The target was a DUF211 domain-containing protein from a Micrarchaeota archaeon: MEDVRVRKIVLDVLKPMEPSILEVARNITALEGVDGVYIDLLEIDKKVENVKIAVRGKNLSYFEINQVIESTGATIHSIDHAYTVREGTPRYEGFD

The starting antibody Fv, numbered sequentially along each chain, was: VH: EVQLVESGGGLVQPGGSLRLSCAASGFTDDFIAIHWVRQAPGKGLEWVAYINDVLGNTYYADSVKGRFTISADTSKNTAYLQMNSLRAEDTAVYYCARDAGLGGGIYIRTGQFPYWGQGTLVTVSS VL: DIQMTQSPSSLSASVGDRVTITCRASQSIFSSLAWYQQKPGKAPKLLIYSASSLQSGVPSRFSGSRSGTDFTLTISSLQPEDFATYYCQQGLLFPLTFGQGTKVEIK

This is the structural model for those sequences.
Amino acid sequence: MEDVRVRKIVLDVLKPMEPSILEVARNITALEGVDGVYIDLLEIDKKVENVKIAVRGKNLSYFEINQVIESTGATIHSIDHAYTVREGTPRYEGFD
Amino acid sequence: EVQLVESGGGLVQPGGSLRLSCAASGFTDDFIAIHWVRQAPGKGLEWVAYINDVLGNTYYADSVKGRFTISADTSKNTAYLQMNSLRAEDTAVYYCARDAGLGGGIYIRTGQFPYWGQGTLVTVSS
Amino acid sequence: DIQMTQSPSSLSASVGDRVTITCRASQSIFSSLAWYQQKPGKAPKLLIYSASSLQSGVPSRFSGSRSGTDFTLTISSLQPEDFATYYCQQGLLFPLTFGQGTKVEIK
């Protein structure tokens, strides 16, 4: 068992217009261990969308999330926030 | 039953401050994503500010930027609008409003508001 | 900023009339357009979301359509409870913006 679990990641992402934000959200949510996906559209410039994506779950895989995002032709510009816990830590809603 | 309830409105002199509250209840999610929209007497609707406490996002209309601060307290399921340096043109009914979630753990800001509070009146007058 | 130009600013109509209100976005907003009804002293009520989708609990006499950056709210047969002010609103990009409103009055 791993000692450390990733519970939340917030990403700044630059994506092409297609696929849609909804389709990206569905593809990330389909990954095992993902409980929720939150996306805000920040800006559209020359058919490129700048979005902020939060992913919540019990034990997130950044590798799998990045693979989904890169498969669309998108690029993670930065990881703006990460929340990790030791295995067995109760979820505290104020920290997510 | 889903509800949004604003409070904290009142009469204040120009240059003064007020803090508005938007208490949310009946939602099945555990985060705050709230817009403030205001309406001056006899006028149309104006979007003011937005917070999403999962993403850590805040945005403001240019007319209030630098004077108003939006914040949230997840433990109280409440958003706040701190209004400083108030002007006569800030006189309005202030509504809080919220997007619907999409279900299945997906939340996208659509900017379309099925949920509104009843409004709270702010009057800025000498 | 995306400007929403709504017309007319007011209109008079009789019960049973077909009423059409238009809204034009200053740039493409795709289908990110909502229509609201507001009665005096009340919060706005969402009628149409995503340009053409009817909100739950809203009568089917209300409909919305899109052609490019032009959006239309239609009331097929005006009822007494429909005398109100109507607003369009784009939800795509900040700042979110509303049309100036259309007051529908009894003739």

Every structure and binding outcome here came from prediction rather than measurement.

## Step 1: light-chain F94R

Light-chain F94, in CDR-L3, had no steady target contact. The predicted effect of F94R was reduced engagement, so the starting design remained the current lead. The arginine only grazed target D40, L41 and L42, while heavy-chain N57 lost its hydrogen bond to target K52. In these surroundings, the new charge apparently disturbed more than it contributed.

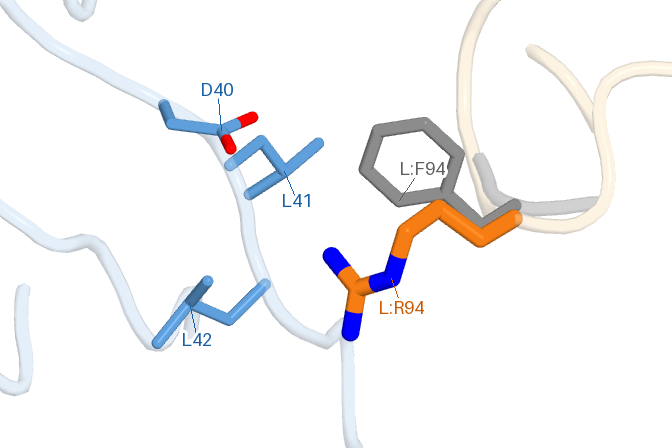
Light-chain F94R near target D40, L41 and L42, with the old side chain gray, the new one orange and target residues blue. Dashes in these pictures mark polar contacts in a single prediction; the text goes by what most predictions agree on, which may be fewer bonds.

## Step 2: heavy-chain L55T

In CDR-H2, heavy-chain L55 packed against target D40, K52, I53 and A54 and made a backbone hydrogen bond to K52. With L55T, engagement was expected to be impaired. Threonine touched target Y38 and K52 and hydrogen-bonded to D40, but was probably too short to replace leucine's packing across the strands.

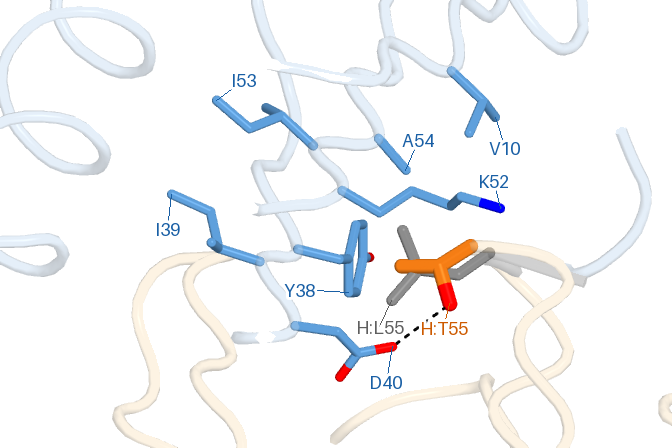
Heavy-chain L55T with target Y38, D40, K52, I53 and A54.

## Step 3: heavy-chain N52L

Heavy-chain N52, also in CDR-H2, only brushed target D40. In the model, N52L left the binder worse at binding. Leucine made no better contact, heavy-chain L55 lost its backbone bond to target K52, and heavy-chain R109 stopped packing on target D40. Asparagine may have helped shape the loop.

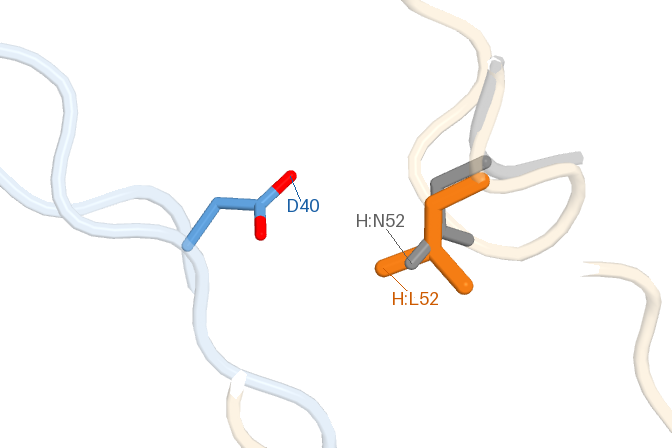
Heavy-chain N52L beside target D40.

## Step 4: light-chain F30S

Light-chain F30, in CDR-L1, rested on target M17 and I44. Predicted engagement with F30S was comparable to the current lead, which stayed in place. Serine made no steady contact, suggesting that the ring's packing mattered little.

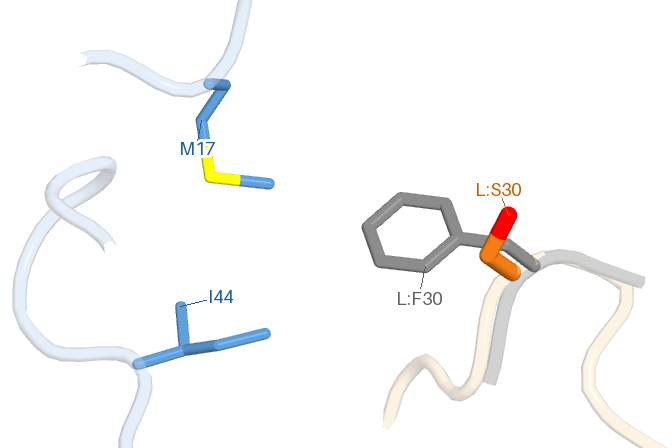
Light-chain F30S with target M17 and I44.

## Step 5: heavy-chain G105L and I106W

In CDR-H3, heavy-chain G105 paired backbone to backbone with target V37, and heavy-chain I106 packed on target helix residues A25, R26 and T29. With G105L and I106W, engagement was expected to be severely impaired. No reliable bound structure emerged. Crowding between helix and strand was plausible, but neither swap could be singled out.

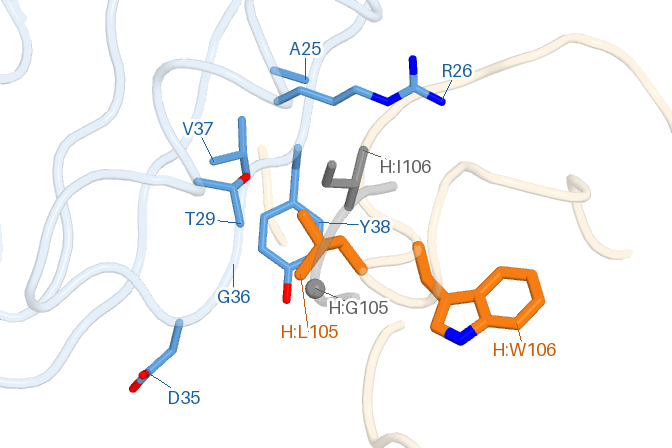
Heavy-chain G105L and I106W laid onto the earlier pose, near target A25, R26, T29 and V37.

## Step 6: heavy-chain G101P and Q112E

Neither heavy-chain G101 nor Q112, both in CDR-H3, touched the target steadily. In the model, G101P with Q112E left the binder better at binding, and both were carried forward. The new residues also stayed off the target, so contacts did not explain the gain. Proline may have stiffened the loop, though the swaps were never separated.

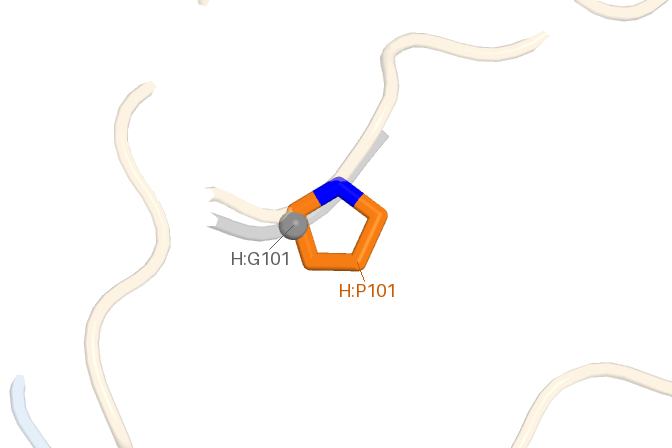
Heavy-chain G101P, with no target residue close enough to draw.

## Step 7: heavy-chain I108V

Heavy-chain I108, in CDR-H3, packed on target helix residues I21 and L22. The predicted effect of I108V was reduced engagement. Valine, one carbon smaller, reached I21 but lost L22, probably leaving this hydrophobic patch underfilled.

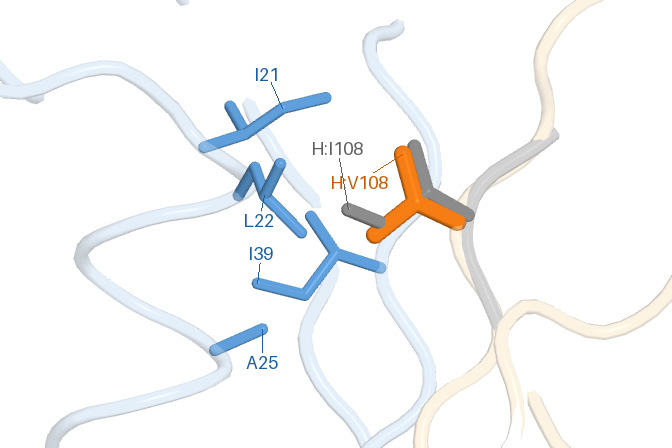
Heavy-chain I108V with target I21, L22, A25 and I39.

## Step 8: heavy-chain G105P

Heavy-chain G105 met the target through its backbone bond to V37. With G105P, engagement was expected to be preserved, and the current lead kept glycine. Proline retained the bond and added packing on target T29, so the backbone pairing seemed to count for more than the extra contact.

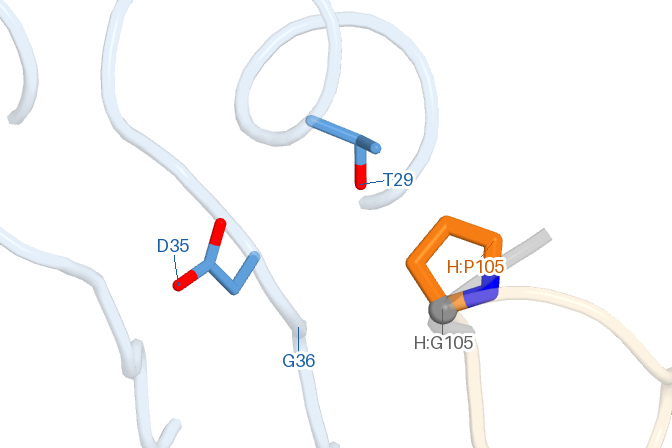
Heavy-chain G105P near target T29, D35 and G36.

## Step 9: heavy-chain G105R and R109Y

Like heavy-chain G105 at target V37, heavy-chain R109 paired with the target backbone, at I39. It also packed on target D40 and hydrogen-bonded to the L41 backbone. In the model, G105R with R109Y left the binder far worse at binding. No dependable pose was found. Both ends of the strand pairing had changed, so either swap could have been responsible.

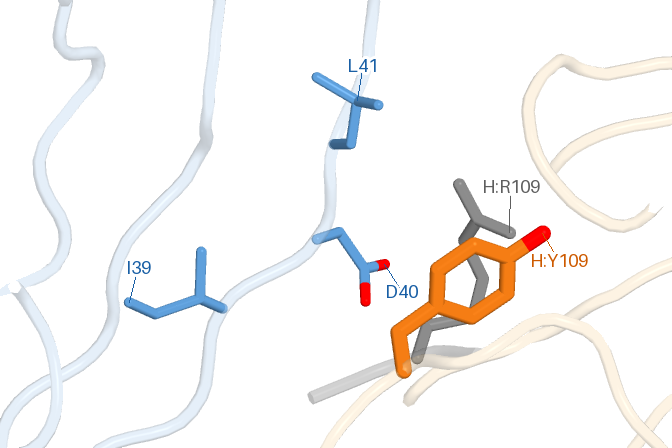
Heavy-chain R109Y laid onto the earlier pose, with target I39, D40 and L41.

## Step 10: heavy-chain R109Y

This step changed only heavy-chain R109, alongside target I39, D40 and L41. The predicted effect of R109Y was sharply reduced engagement. Again no reliable pose appeared, so this swap could have accounted for step 9 by itself. Tyrosine presumably lacked the flexible reach and positive charge suited to this acidic spot.

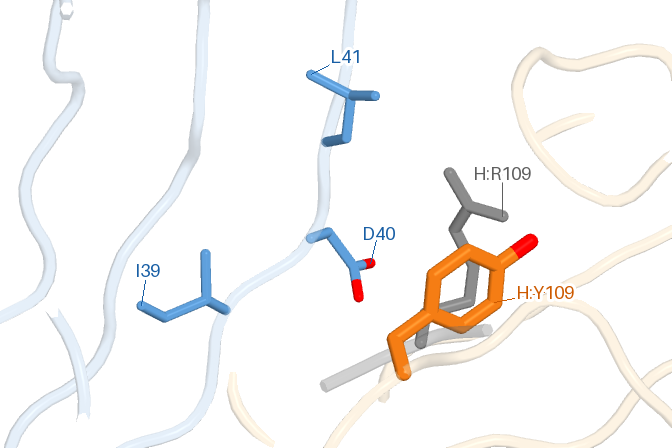
Heavy-chain R109Y placed on the earlier pose beside target I39, D40 and L41.

## Step 11: heavy-chain N57L

Heavy-chain N57, in CDR-H2, hydrogen-bonded to target D40 and K52. With N57L, engagement was expected to be enhanced, and this became the current lead. Leucine packed on target D40, L42 and K52. Heavy-chain L55 lost its backbone bond to K52, but heavy-chain R109 gained a salt bridge to D40. Removing asparagine may have freed that carboxylate for a charged partner.

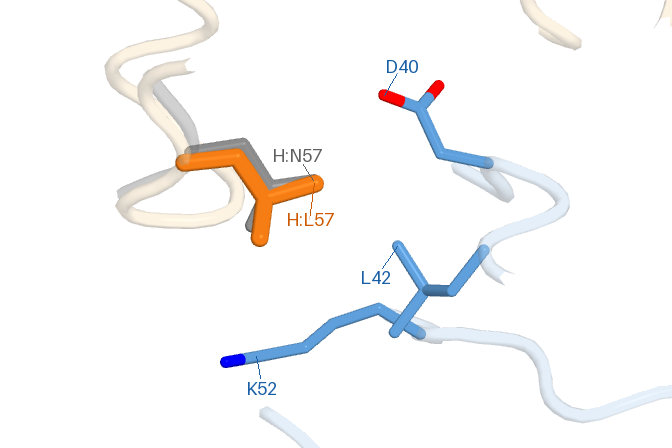
Heavy-chain N57L with target D40, L42 and K52.

## Step 12: heavy-chain R109I

Heavy-chain R109 now held target D40 by a salt bridge, besides bonding to the I39 and L41 backbone. In the model, R109I left the binder far worse at binding. No convincing complex formed. Like tyrosine, isoleucine apparently could not replace arginine's long, charged side chain.

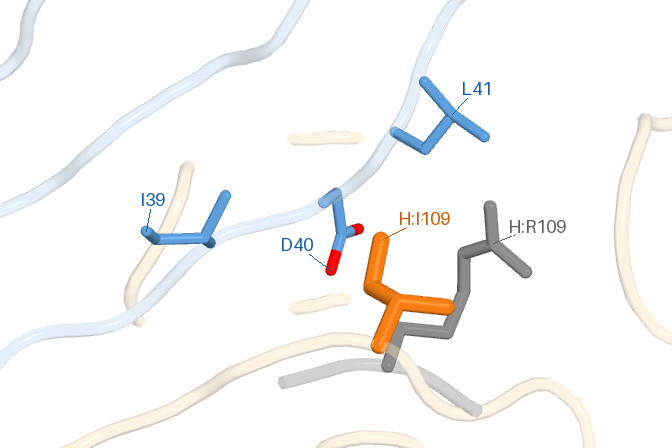
Heavy-chain R109I laid onto the earlier pose, with target I39, D40 and L41.

## Step 13: light-chain L93P

Light-chain L93, in CDR-L3, packed on target L41 and E43. The predicted effect of L93P was reduced engagement. Proline merely skimmed target L42, while heavy-chain L55 and L57 lost target Y38 and L42, respectively. A new salt bridge from heavy-chain D30 to target R91 apparently could not offset the lost packing.

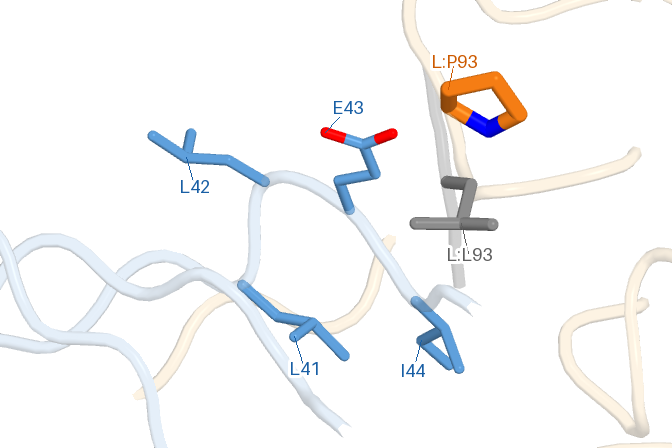
Light-chain L93P with target L41, L42, E43 and I44.

## Step 14: light-chain F94R

Light-chain F94 still had no steady target contact. With F94R on the current lead, engagement was expected to be enhanced, and the swap was kept. Arginine now formed a salt bridge to target D40 and a hydrogen bond to the L41 backbone, although heavy-chain Y59 lost target L42. Heavy-chain N57L plausibly explained the reversal from step 1 by opening access to D40, but heavy-chain G101P and Q112E had also arrived since.

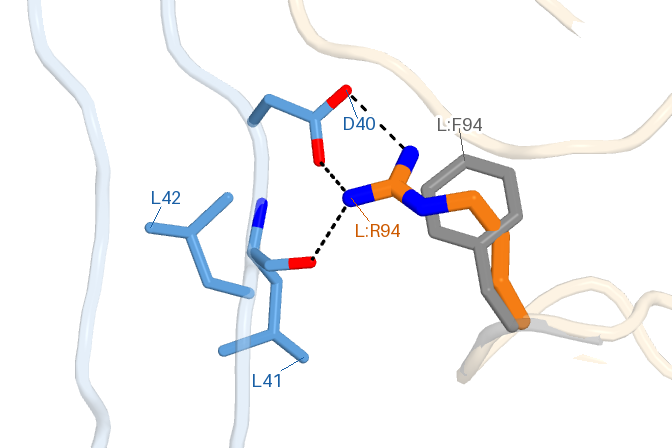
Light-chain F94R beside target D40, L41 and L42.

## Step 15: heavy-chain I108Y

Heavy-chain I108 still sat against target I21 and L22. In the model, I108Y left the binder far worse at binding. Tyrosine kept those contacts, but heavy-chain I106 lost target A25 and light-chain L93 lost target L41. The larger ring probably pushed neighboring residues off the target.

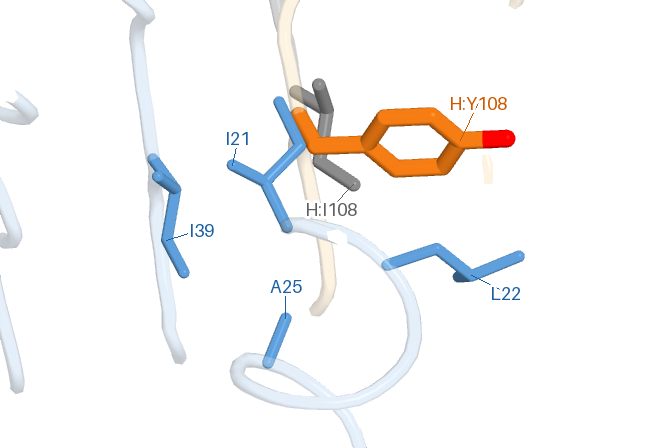
Heavy-chain I108Y with target I21, L22, A25 and I39.

## The final design and the target's preferences

The best design came from step 14 and carried heavy-chain N57L, G101P and Q112E plus light-chain F94R. It had a confidently modelled interface and far better predicted binding than the start.

Its sequence was: VH: EVQLVESGGGLVQPGGSLRLSCAASGFTDDFIAIHWVRQAPGKGLEWVAYINDVLGLTYYADSVKGRFTISADTSKNTAYLQMNSLRAEDTAVYYCARDAPLGGGIYIRTGEFPYWGQGTLVTVSS VL: DIQMTQSPSSLSASVGDRVTITCRASQSIFSSLAWYQQKPGKAPKLLIYSASSLQSGVPSRFSGSRSGTDFTLTISSLQPEDFATYYCQQGLLRPLTFGQGTKVEIK

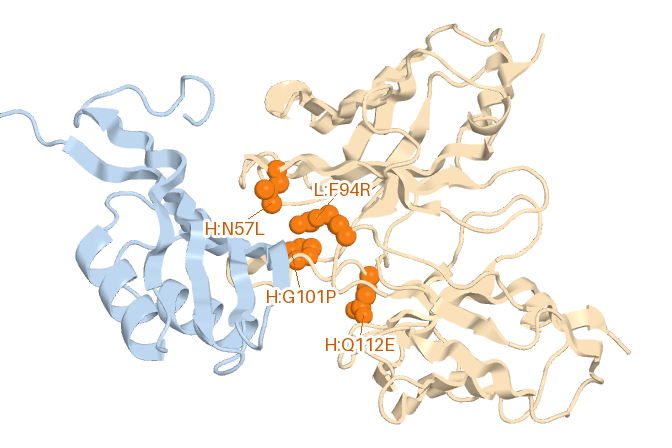
The final complex, with the target pale blue, the binder pale orange and side chains that differ from the start as orange spheres.

The predictions favored CDR-H3 pairing its backbone with target V37 and I39 through heavy-chain G105, Y107 and R109, with isoleucines at heavy-chain 106 and 108 against the target helix. Position 108 preferred isoleucine to either a smaller or an aromatic residue, while 105 tolerated proline.

Around target D40 and the L41 backbone, they favored arginine at heavy-chain 109 and, in the later design only, at light-chain 94. Leucines at heavy-chain 55 and 57 and light-chain 93 supplied the surrounding packing, whereas light-chain F30 appeared dispensable.

The swaps to avoid, by these predictions, were those that removed heavy-chain R109, added bulk at heavy-chain 108 or at 105 and 106 together, shortened heavy-chain L55, put leucine at heavy-chain 52, or put proline at light-chain 93.